Side-chain swaps in a minibinder for calmodulin

Target, calmodulin: MADQLTEEQIAEFKEAFSLFDKDGDGTITTKELGTVMRSLGQNPTEAELQDMINEVDADGNGTIDFPEFLTMMARKMKDTDSEEEILEAFKVFDKDGNGFISAAELRHIMTNLGEKLTDEEVDEMIREADIDGDGQINYEEFVKMMMSK

Starting binder: RSRSARIRQAYLIATMMVIFFRDMFRGMLRRMKEEAKKAREEGKLEEAERREAEIKELEGQMDTFLQKFFGLVLLRLAKRVFAQ

Structure prediction before any mutation:
């Protein structure tokens, strides 16, 4: 199953997984999820945290380990319906429901978090998403581009 | 191998992480809704209204939360791209 991901993709998923796995033990537990939730301004109960984990936990063991996480991600990358799901996720950025995301808003998100890119690096990230160069990201086209070879 | 291709992959992976985290929120919302329904069925109307307000507040905050989470993931992956 992990054979469908490149070594670089696995490293990138591991980097993303590390936002939850501060101890580096290869699992997401209610403790670690709670820490992430609190850092983002939420205060869920233990039962709520367990329900969050159970919602995505394919083998039902009450935690999410990295091999299980990778299997889920590899399946989503192969699934023919994943484009629709990715489009749905991008709606969190489309305040007007018009199919576009403001390049200025994406820049704001990238510049107001703790780790900083240089202005040139941010510009390069934005140019990649703003295919037409007009300051509006057509996310339907961007999703198609991300998922093409 | 191109930097353009690696940036595109960073966006894809960050988006997939948003989907993963959004799915976890659904479990939390489901429990909160069940508890509000139970309180209303038990005639605890003040409690039910309080719980329903908490649900609405969370739903209204969820997009901002997911945007911030997307940004955290994207920045970590972009740092990897530009460090090469």
């Amino acid at each position: 199953m992990a054979d469908q991901l490149t070594e670089e993709q696995i490293a990138e998923f591991k980097e993303a997984f590390s936002l939850f796995d501060k101890d580096g033990d290869g699992t997401i537990t209610t403790k670690e999820l709670g820490t992430v939730m609190r850092s983002l301004g939420q205060n869920p109960t233990e039962a709520e945290l367990q329900d969050m984990i159970n919602e995505v936990d394919a083998d039902g063991n009450g935690t999410i380990d990295f091999p299980e996480f990778l299997t889920m991600m590899a399946r989503k990358m192969k699934d023919t319906d994943s484009e629709e799901e990715i489009l749905e996720a991008f709606k969190v950025f489309d305040k007007d429901g018009n199919g576009f995301i403001s390049a200025a808003e994406l820049r704001h998100i990238m510049t107001n978090l703790g780790e900083k890119l240089t202005d040139e690096e941010v510009d390069e990230m934005i140019r990649e998403a703003d295919i037409d160069g007009d300051g509006q990201i057509n996310y339907e086209e961007f999703v198609k581009m991300m998922m093409s070879k | 191998r191109s930097r353009s291709a690696r940036i595109r992959q960073a966006y894809l992976i960050a988006t997939m992480m948003v989907i993963f985290f959004r799915d976890m929120f659904r479990g939390m919302l489901r429990r909160m809704k069940e508890e509000a329904k139970k309180a209303r069925e038990e005639g605890k109307l003040e409690e039910a209204e309080r719980r329903e307000a908490e649900i609405k507040e969370l739903e209204g905050q969820m997009d901002t939360f997911l945007q911030k989470f997307f940004g955290l993931v994207l920045l970590r992956l972009a740092k990897r791209v530009f460090a090469q």

All structures and changes in binding described here are computed predictions, and none has been checked by measurement.

What does R31M/Q67I do to the starting binder? In its first helix, R31 forms a salt bridge with target D51. In its second, Q67 touches target V92 and F93 and hydrogen-bonds to the V92 backbone.

Result: The pair is predicted to be tolerated, and the starting binder remains the current lead. M31 still touches target D51, while I67 loses the hydrogen bond and adds target I109. Nonpolar contact may offset the lost polar interactions.

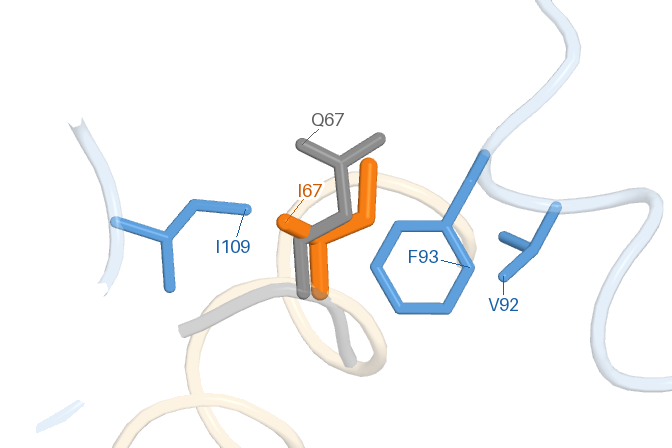
Q67I beside target V92, F93 and I109, with the old side chain gray, the new one orange and target residues blue. Only one of the repeated predictions is pictured each time, with dashes for its possible hydrogen bonds; some don't hold up in repeat predictions, and the text doesn't count them.

How does L66V/F70Y fare in the second helix? Binder L66 only grazes target V92, and F70 rests against target F93.

Result: Predicted binding is about the same, so neither swap is kept. V66 settles against target V92 and Y70 reaches both F90 and F93, but binder L72 leaves target L113, which may cancel any benefit.

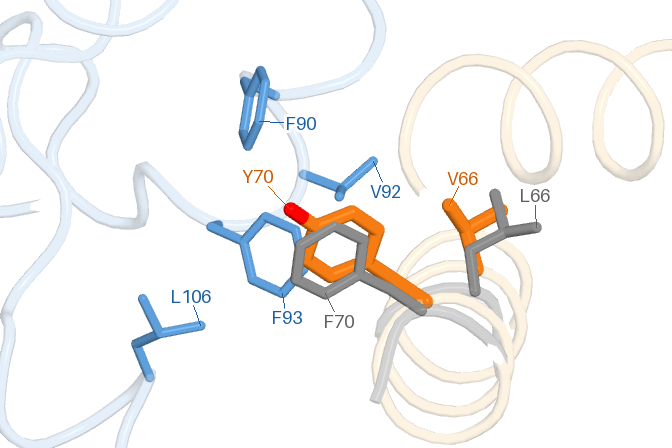
L66V/F70Y with target F90, V92, F93 and L106.

What follows from F21L/Q84N? First-helix F21 lies among target F20, L33, V36 and M37, while Q84, at the binder's tail, has no lasting partner.

Result: The candidate is level with the current lead by the score and is set aside. The smaller L21 only brushes the target, N84 stays free, and binder K79 picks up target E115. A ring at position 21 appears dispensable.

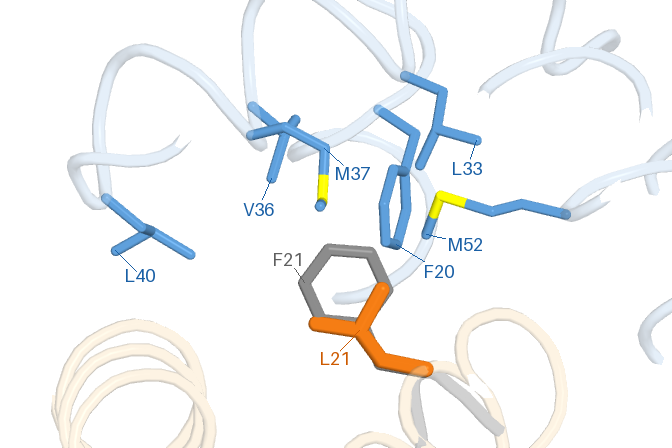
F21L among target F20, L33, V36 and M37.

What happens with the larger side chains of Q67F/A78L? In the second helix, Q67 meets target V92 and F93, and A78 meets target L117 and M125.

Result: The change is computed to be neutral and is not kept. F67 lies against target F93, L106 and I109, and L78 retains the alanine's partners. Contacts elsewhere come and go, suggesting that the bulk rearranges the fit without improving it.

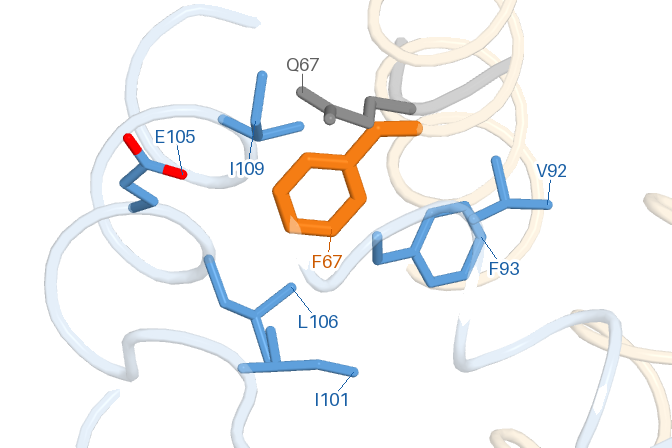
Q67F with target V92, F93, L106 and I109.

How does R22W/Q67V compare? It replaces first-helix R22, salt-bridged to target E85, and the glutamine bonded to the backbone of target V92.

Result: Modelled binding hardly moves, and the current lead stands. W22 finds no stable partner, while V67 touches target F93 and I109. Either the two polar links contribute little or the new nonpolar contact compensates.

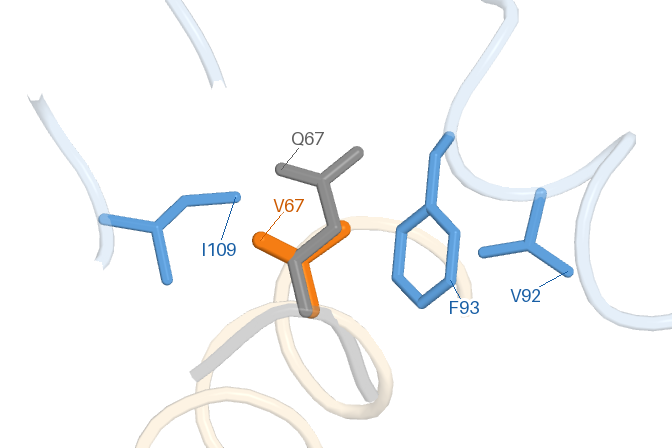
Q67V near target V92, F93 and I109.

What is the effect of D63F/F82N in the second helix? Binder D63 touches target V92, and F82 lies across target E121, E124 and M125.

Result: Both swaps are predicted to be tolerated together, but are not carried forward. F63 stays on target V92, and N82 keeps only target E121, now with a hydrogen bond. New contacts elsewhere with target V36 and M52 may make up for the missing ring.

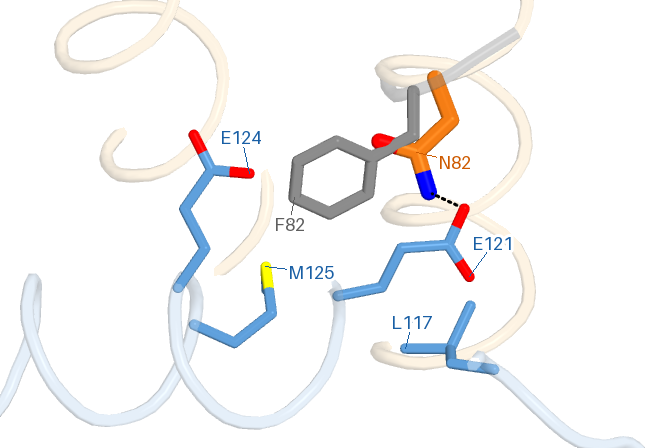
F82N with target E121, E124 and M125.

What comes of F21L/F69M? Binder F21 and F69 approach target F20 from different helices, and F21 also meets target L33, V36 and M37.

Result: The score does not separate this candidate from the current lead, which stays. L21 holds only target F20, while M69 spans target F20, V36 and L40. The flexible methionine may cover some of the surface that leucine gives up.

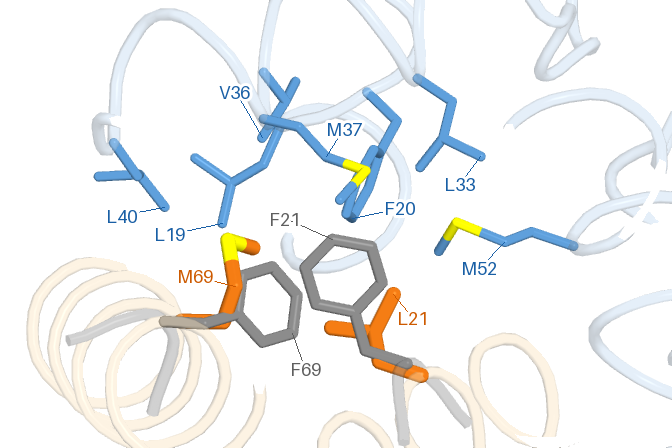
F21L/F69M among target F20, L33, V36, M37 and L40.

How does the binder respond to R8K/R76L? First-helix R8 pairs with target E128 and touches M145. Second-helix R76 pairs with target E15, hydrogen-bonds to S18 and touches L19.

Result: Predicted binding is essentially unchanged, and the arginines stay. K8 still meets target M145, and L76 target E15 and L19, but both salt bridges and the hydrogen bond disappear. Competition from water may limit what those links are worth.

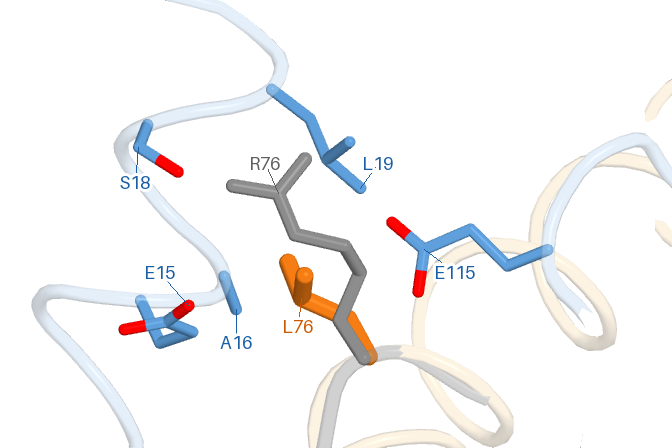
R76L beside target E15, S18 and L19.

What does R3N/Y11N do in the first helix? R3 forms a salt bridge with target E124. Y11 sits among target L106, M125, A129, F142 and M146 and hydrogen-bonds to the M125 backbone.

Result: The candidate is computed to be about equal to the current lead and is not adopted. N3 hydrogen-bonds to target E124, and N11 retains only target F142. The contacts do not explain why vacating this pocket costs so little.

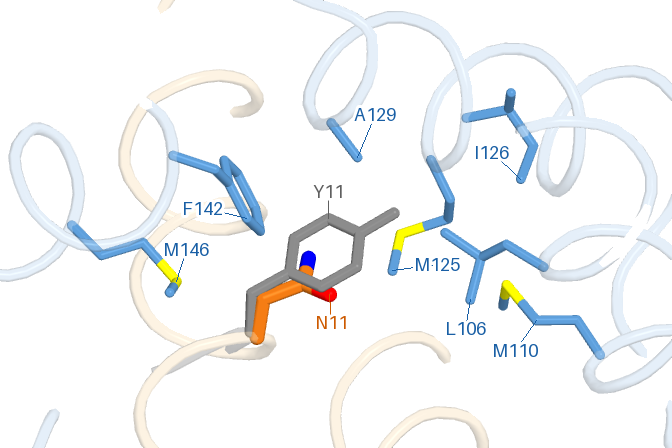
Y11N among target L106, M125, A129, F142 and M146.

Where does R31V/L72Y rank? Binder R31 pairs with target D51, and second-helix L72 leans on target L113.

Result: It ties with the current lead by the score and is left behind. V31 touches target D51 without a salt bridge, while Y72 reaches target L40 as well as L113. A small loss and a small gain may balance.

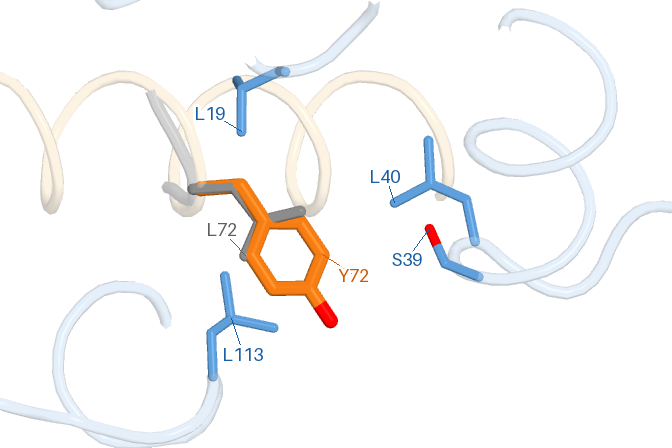
L72Y with target L19, L40 and L113.

What happens with I13T/T15M in the first helix? Binder I13 lies against target E12 and F13, and T15 against target I86 and F90.

Result: The pair is predicted to strengthen binding, and this candidate becomes the current lead. T13 keeps both neighbors and adds a hydrogen bond to target E12, while M15 touches target A89 along with I86 and F90. A hydroxyl plausibly suits the acidic neighbor, and a long nonpolar chain the hydrophobic patch, though neither swap is tested alone.

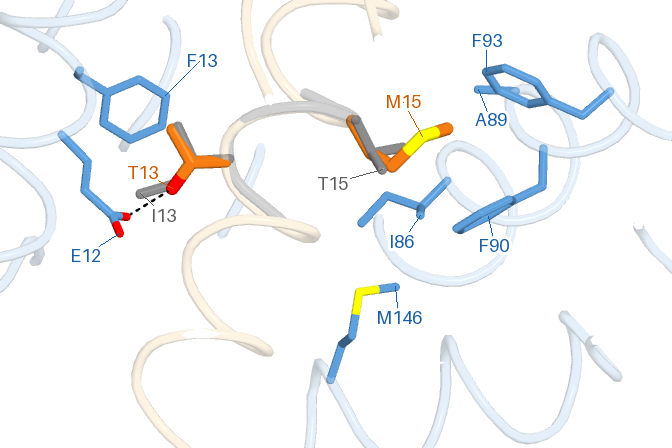
I13T/T15M with target E12, F13, I86, A89 and F90.

How does T13H/L66W affect the new current lead? Binder T13 touches target E12 and F13, hydrogen-bonding to E12, and L66 now rests on target V92.

Result: The change is computed to be neutral and is dropped. H13 preserves the hydrogen bond and adds target Q9, while W66 still meets only target V92. The larger side chains seem to do much the same jobs.

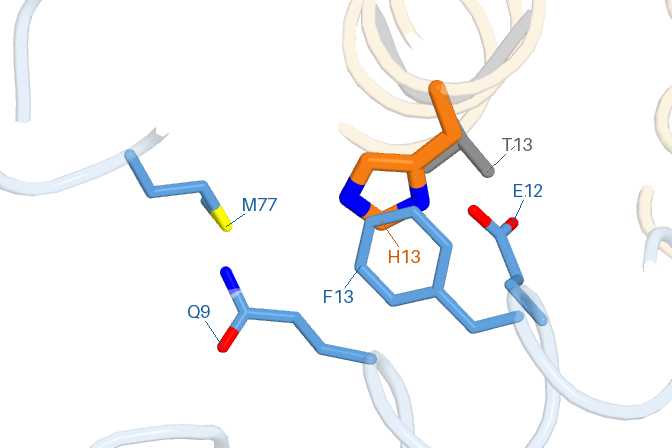
T13H beside target Q9, E12 and F13.

What about R22A/Q67Y? Binder R22 still pairs with target E85, and Q67 still sits at target V92 and F93.

Result: Expected binding stays about where it was, as does the current lead. A22 loses touch with the target, and Y67 exchanges target V92 for L106 and I109 while keeping F93. As with phenylalanine, a ring here appears to bring no net benefit.

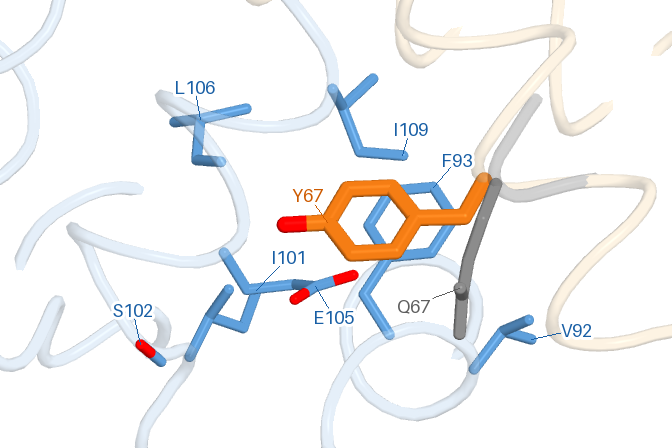
Q67Y with target V92, F93, L106 and I109.

How does T13I/Q67E fare? It restores isoleucine where threonine bonds to target E12, and puts an acid where glutamine bonds to the backbone of target V92.

Result: The candidate is predicted to be tolerated but is not kept. Both hydrogen bonds vanish. I13 touches target E12 and F13, and E67 touches target F93 and I109, close to the like charge of E105. This hints that M15 matters more than T13 in the binder's earlier gain, although Q67E clouds the comparison.

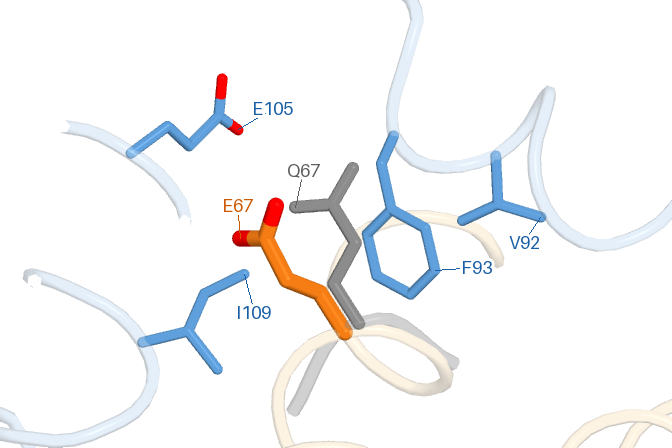
Q67E near target V92, F93, E105 and I109.

What do the conservative swaps F21Y/R22K bring? In the current lead, F21 contacts target F20, L33 and M37, and R22 pairs with target E85.

Result: There is no clear difference by the score, so the current lead holds. Y21 shifts to target M37 and L40 and hydrogen-bonds to Q42, while K22 makes no lasting contact. Binder Q61 loses its own bond to target Q42, so one link may simply replace another.

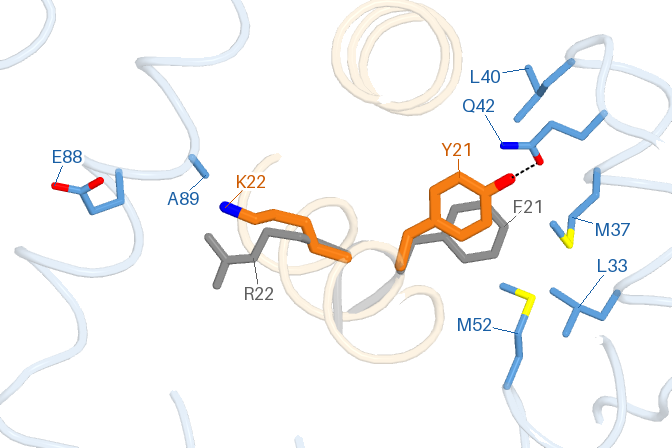
F21Y/R22K with target L33, M37, L40 and Q42.

What is the outcome of M16Y/K68L? First-helix M16 nestles among target F13, M73, K76, M77 and I86, while second-helix K68 only skims target L40 and L113.

Result: Modelled binding is similar, and neither swap goes forward. Y16 keeps all those neighbors except target M73, and L68 is as loosely engaged as the lysine. The site around position 16 seems to accept a ring without rewarding it.

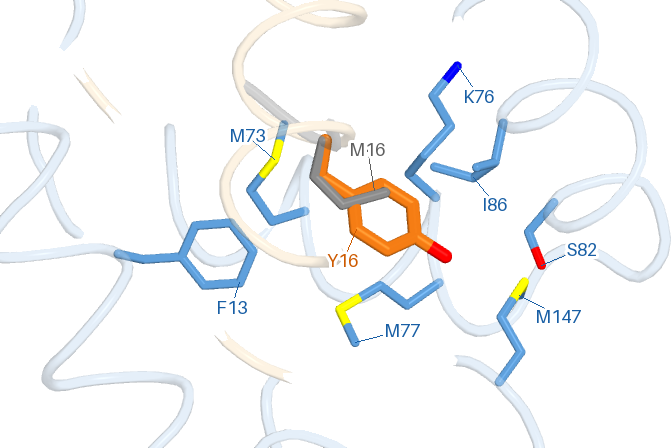
M16Y among target F13, M73, K76, M77 and I86.

How does I7K/Q61H compare? First-helix I7 lies along target E124, M125 and E128, and second-helix Q61 hydrogen-bonds to target Q42.

Result: The pair is computed to make little difference and is set aside. K7 forms salt bridges with target E124 and E128 and still touches M125, while H61 loses the hydrogen bond. The cost of drawing charges out of water may absorb the gain.

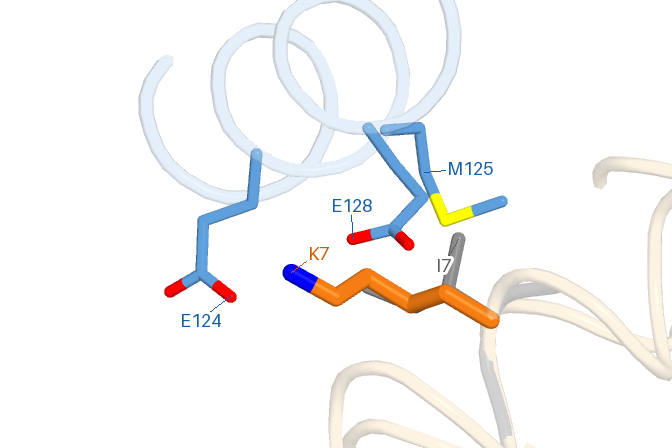
I7K beside target E124, M125 and E128.

What does F21M/F25Y do on neighboring turns of the first helix? Binder F21 meets target F20, L33 and M37, and F25 also rests on target M37.

Result: This candidate is superior by the score and becomes the current lead. M21 contacts target F20 and L33, and Y25 stays on target M37. Binder K68 and F69 gain target L40 and V36 respectively, though Q61 loses its bond to target Q42. Methionine may let the helices settle into a better fit. Candidates with leucine or tyrosine at 21 showed no gain, but they also lacked Y25, so the credit belongs to the pair.

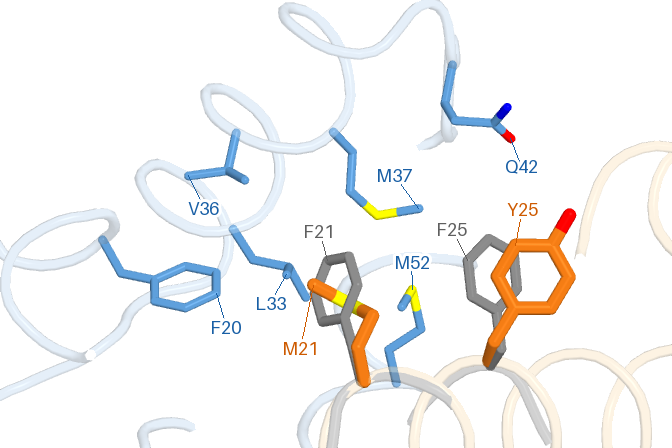
F21M/F25Y with target F20, L33, V36, M37 and M52.

What follows from reversing two charges with E35R/E54R? Neither first-helix E35 nor second-helix E54 has a consistent partner on the target.

Result: The pair is predicted to be advantageous and is kept. R35 forms a salt bridge with target D51, while R54 forms one with target E48 and hydrogen-bonds to the N43 backbone. Long cationic side chains probably turn repulsion from this acidic patch into attraction and extend the interface, though their separate shares are unknown.

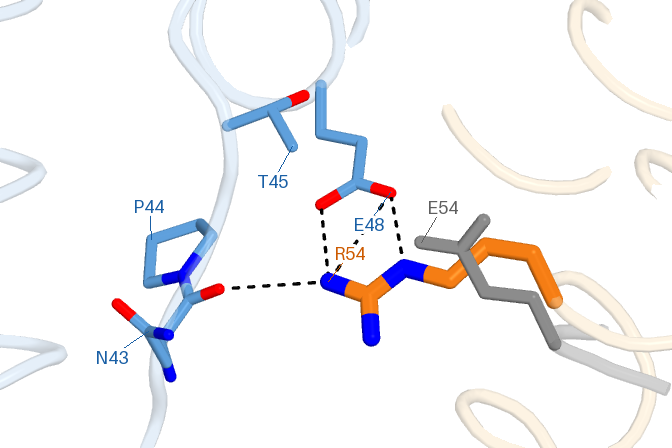
E54R with target N43, P44, T45 and E48.

This last candidate is the best overall. It carries I13T/T15M/F21M/F25Y/E35R/E54R and is far superior to the starting binder by the score.

Final binder: RSRSARIRQAYLTAMMMVIFMRDMYRGMLRRMKERAKKAREEGKLEEAERREARIKELEGQMDTFLQKFFGLVLLRLAKRVFAQ

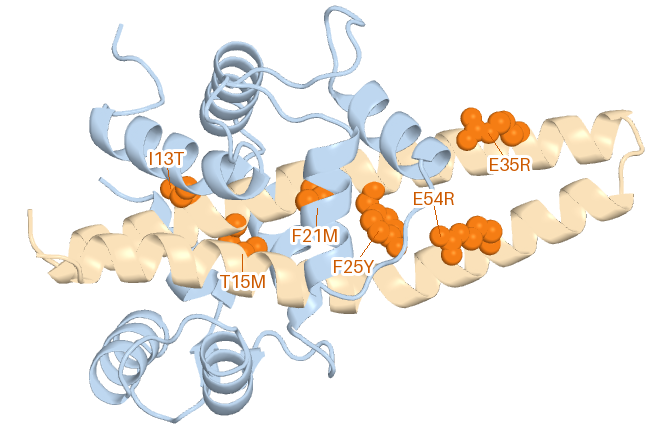
The whole final complex, with calmodulin pale blue, the binder pale orange and side chains that differ from the start as orange spheres.

The predictions favor two helices that present broad hydrophobic faces to calmodulin. Binder M16, M17, F20, M21, M24, Y25, F65 and F69 cover the target surface that includes F13, F20, L33, M37, M52 and M73. Binder Y11, M15, I19, F70, L74 and L75 cover the one that includes target I86, F90, F93, M110, L113 and M125. Many of these positions are never varied, so their importance is inferred from the modelled structure. The favored combinations pair a flexible methionine with a nearby hydroxyl-bearing residue: M15 with T13, and M21 with Y25.

At the rim, the predictions favor arginines at binder positions 35 and 54, facing target D51 and E48, and suggest avoiding acids there. Salt bridges are not rewarded everywhere, since candidates that lose them at binder positions 3, 8, 22, 31 or 76, or add them at 7, come out about level. No candidate is predicted to be clearly damaging, but extra bulk at 16, 63, 66, 72 or 78 and every replacement tried at 67 bring no computed gain in the pairs tested. Avoid treating a larger side chain or an added contact as an improvement in itself.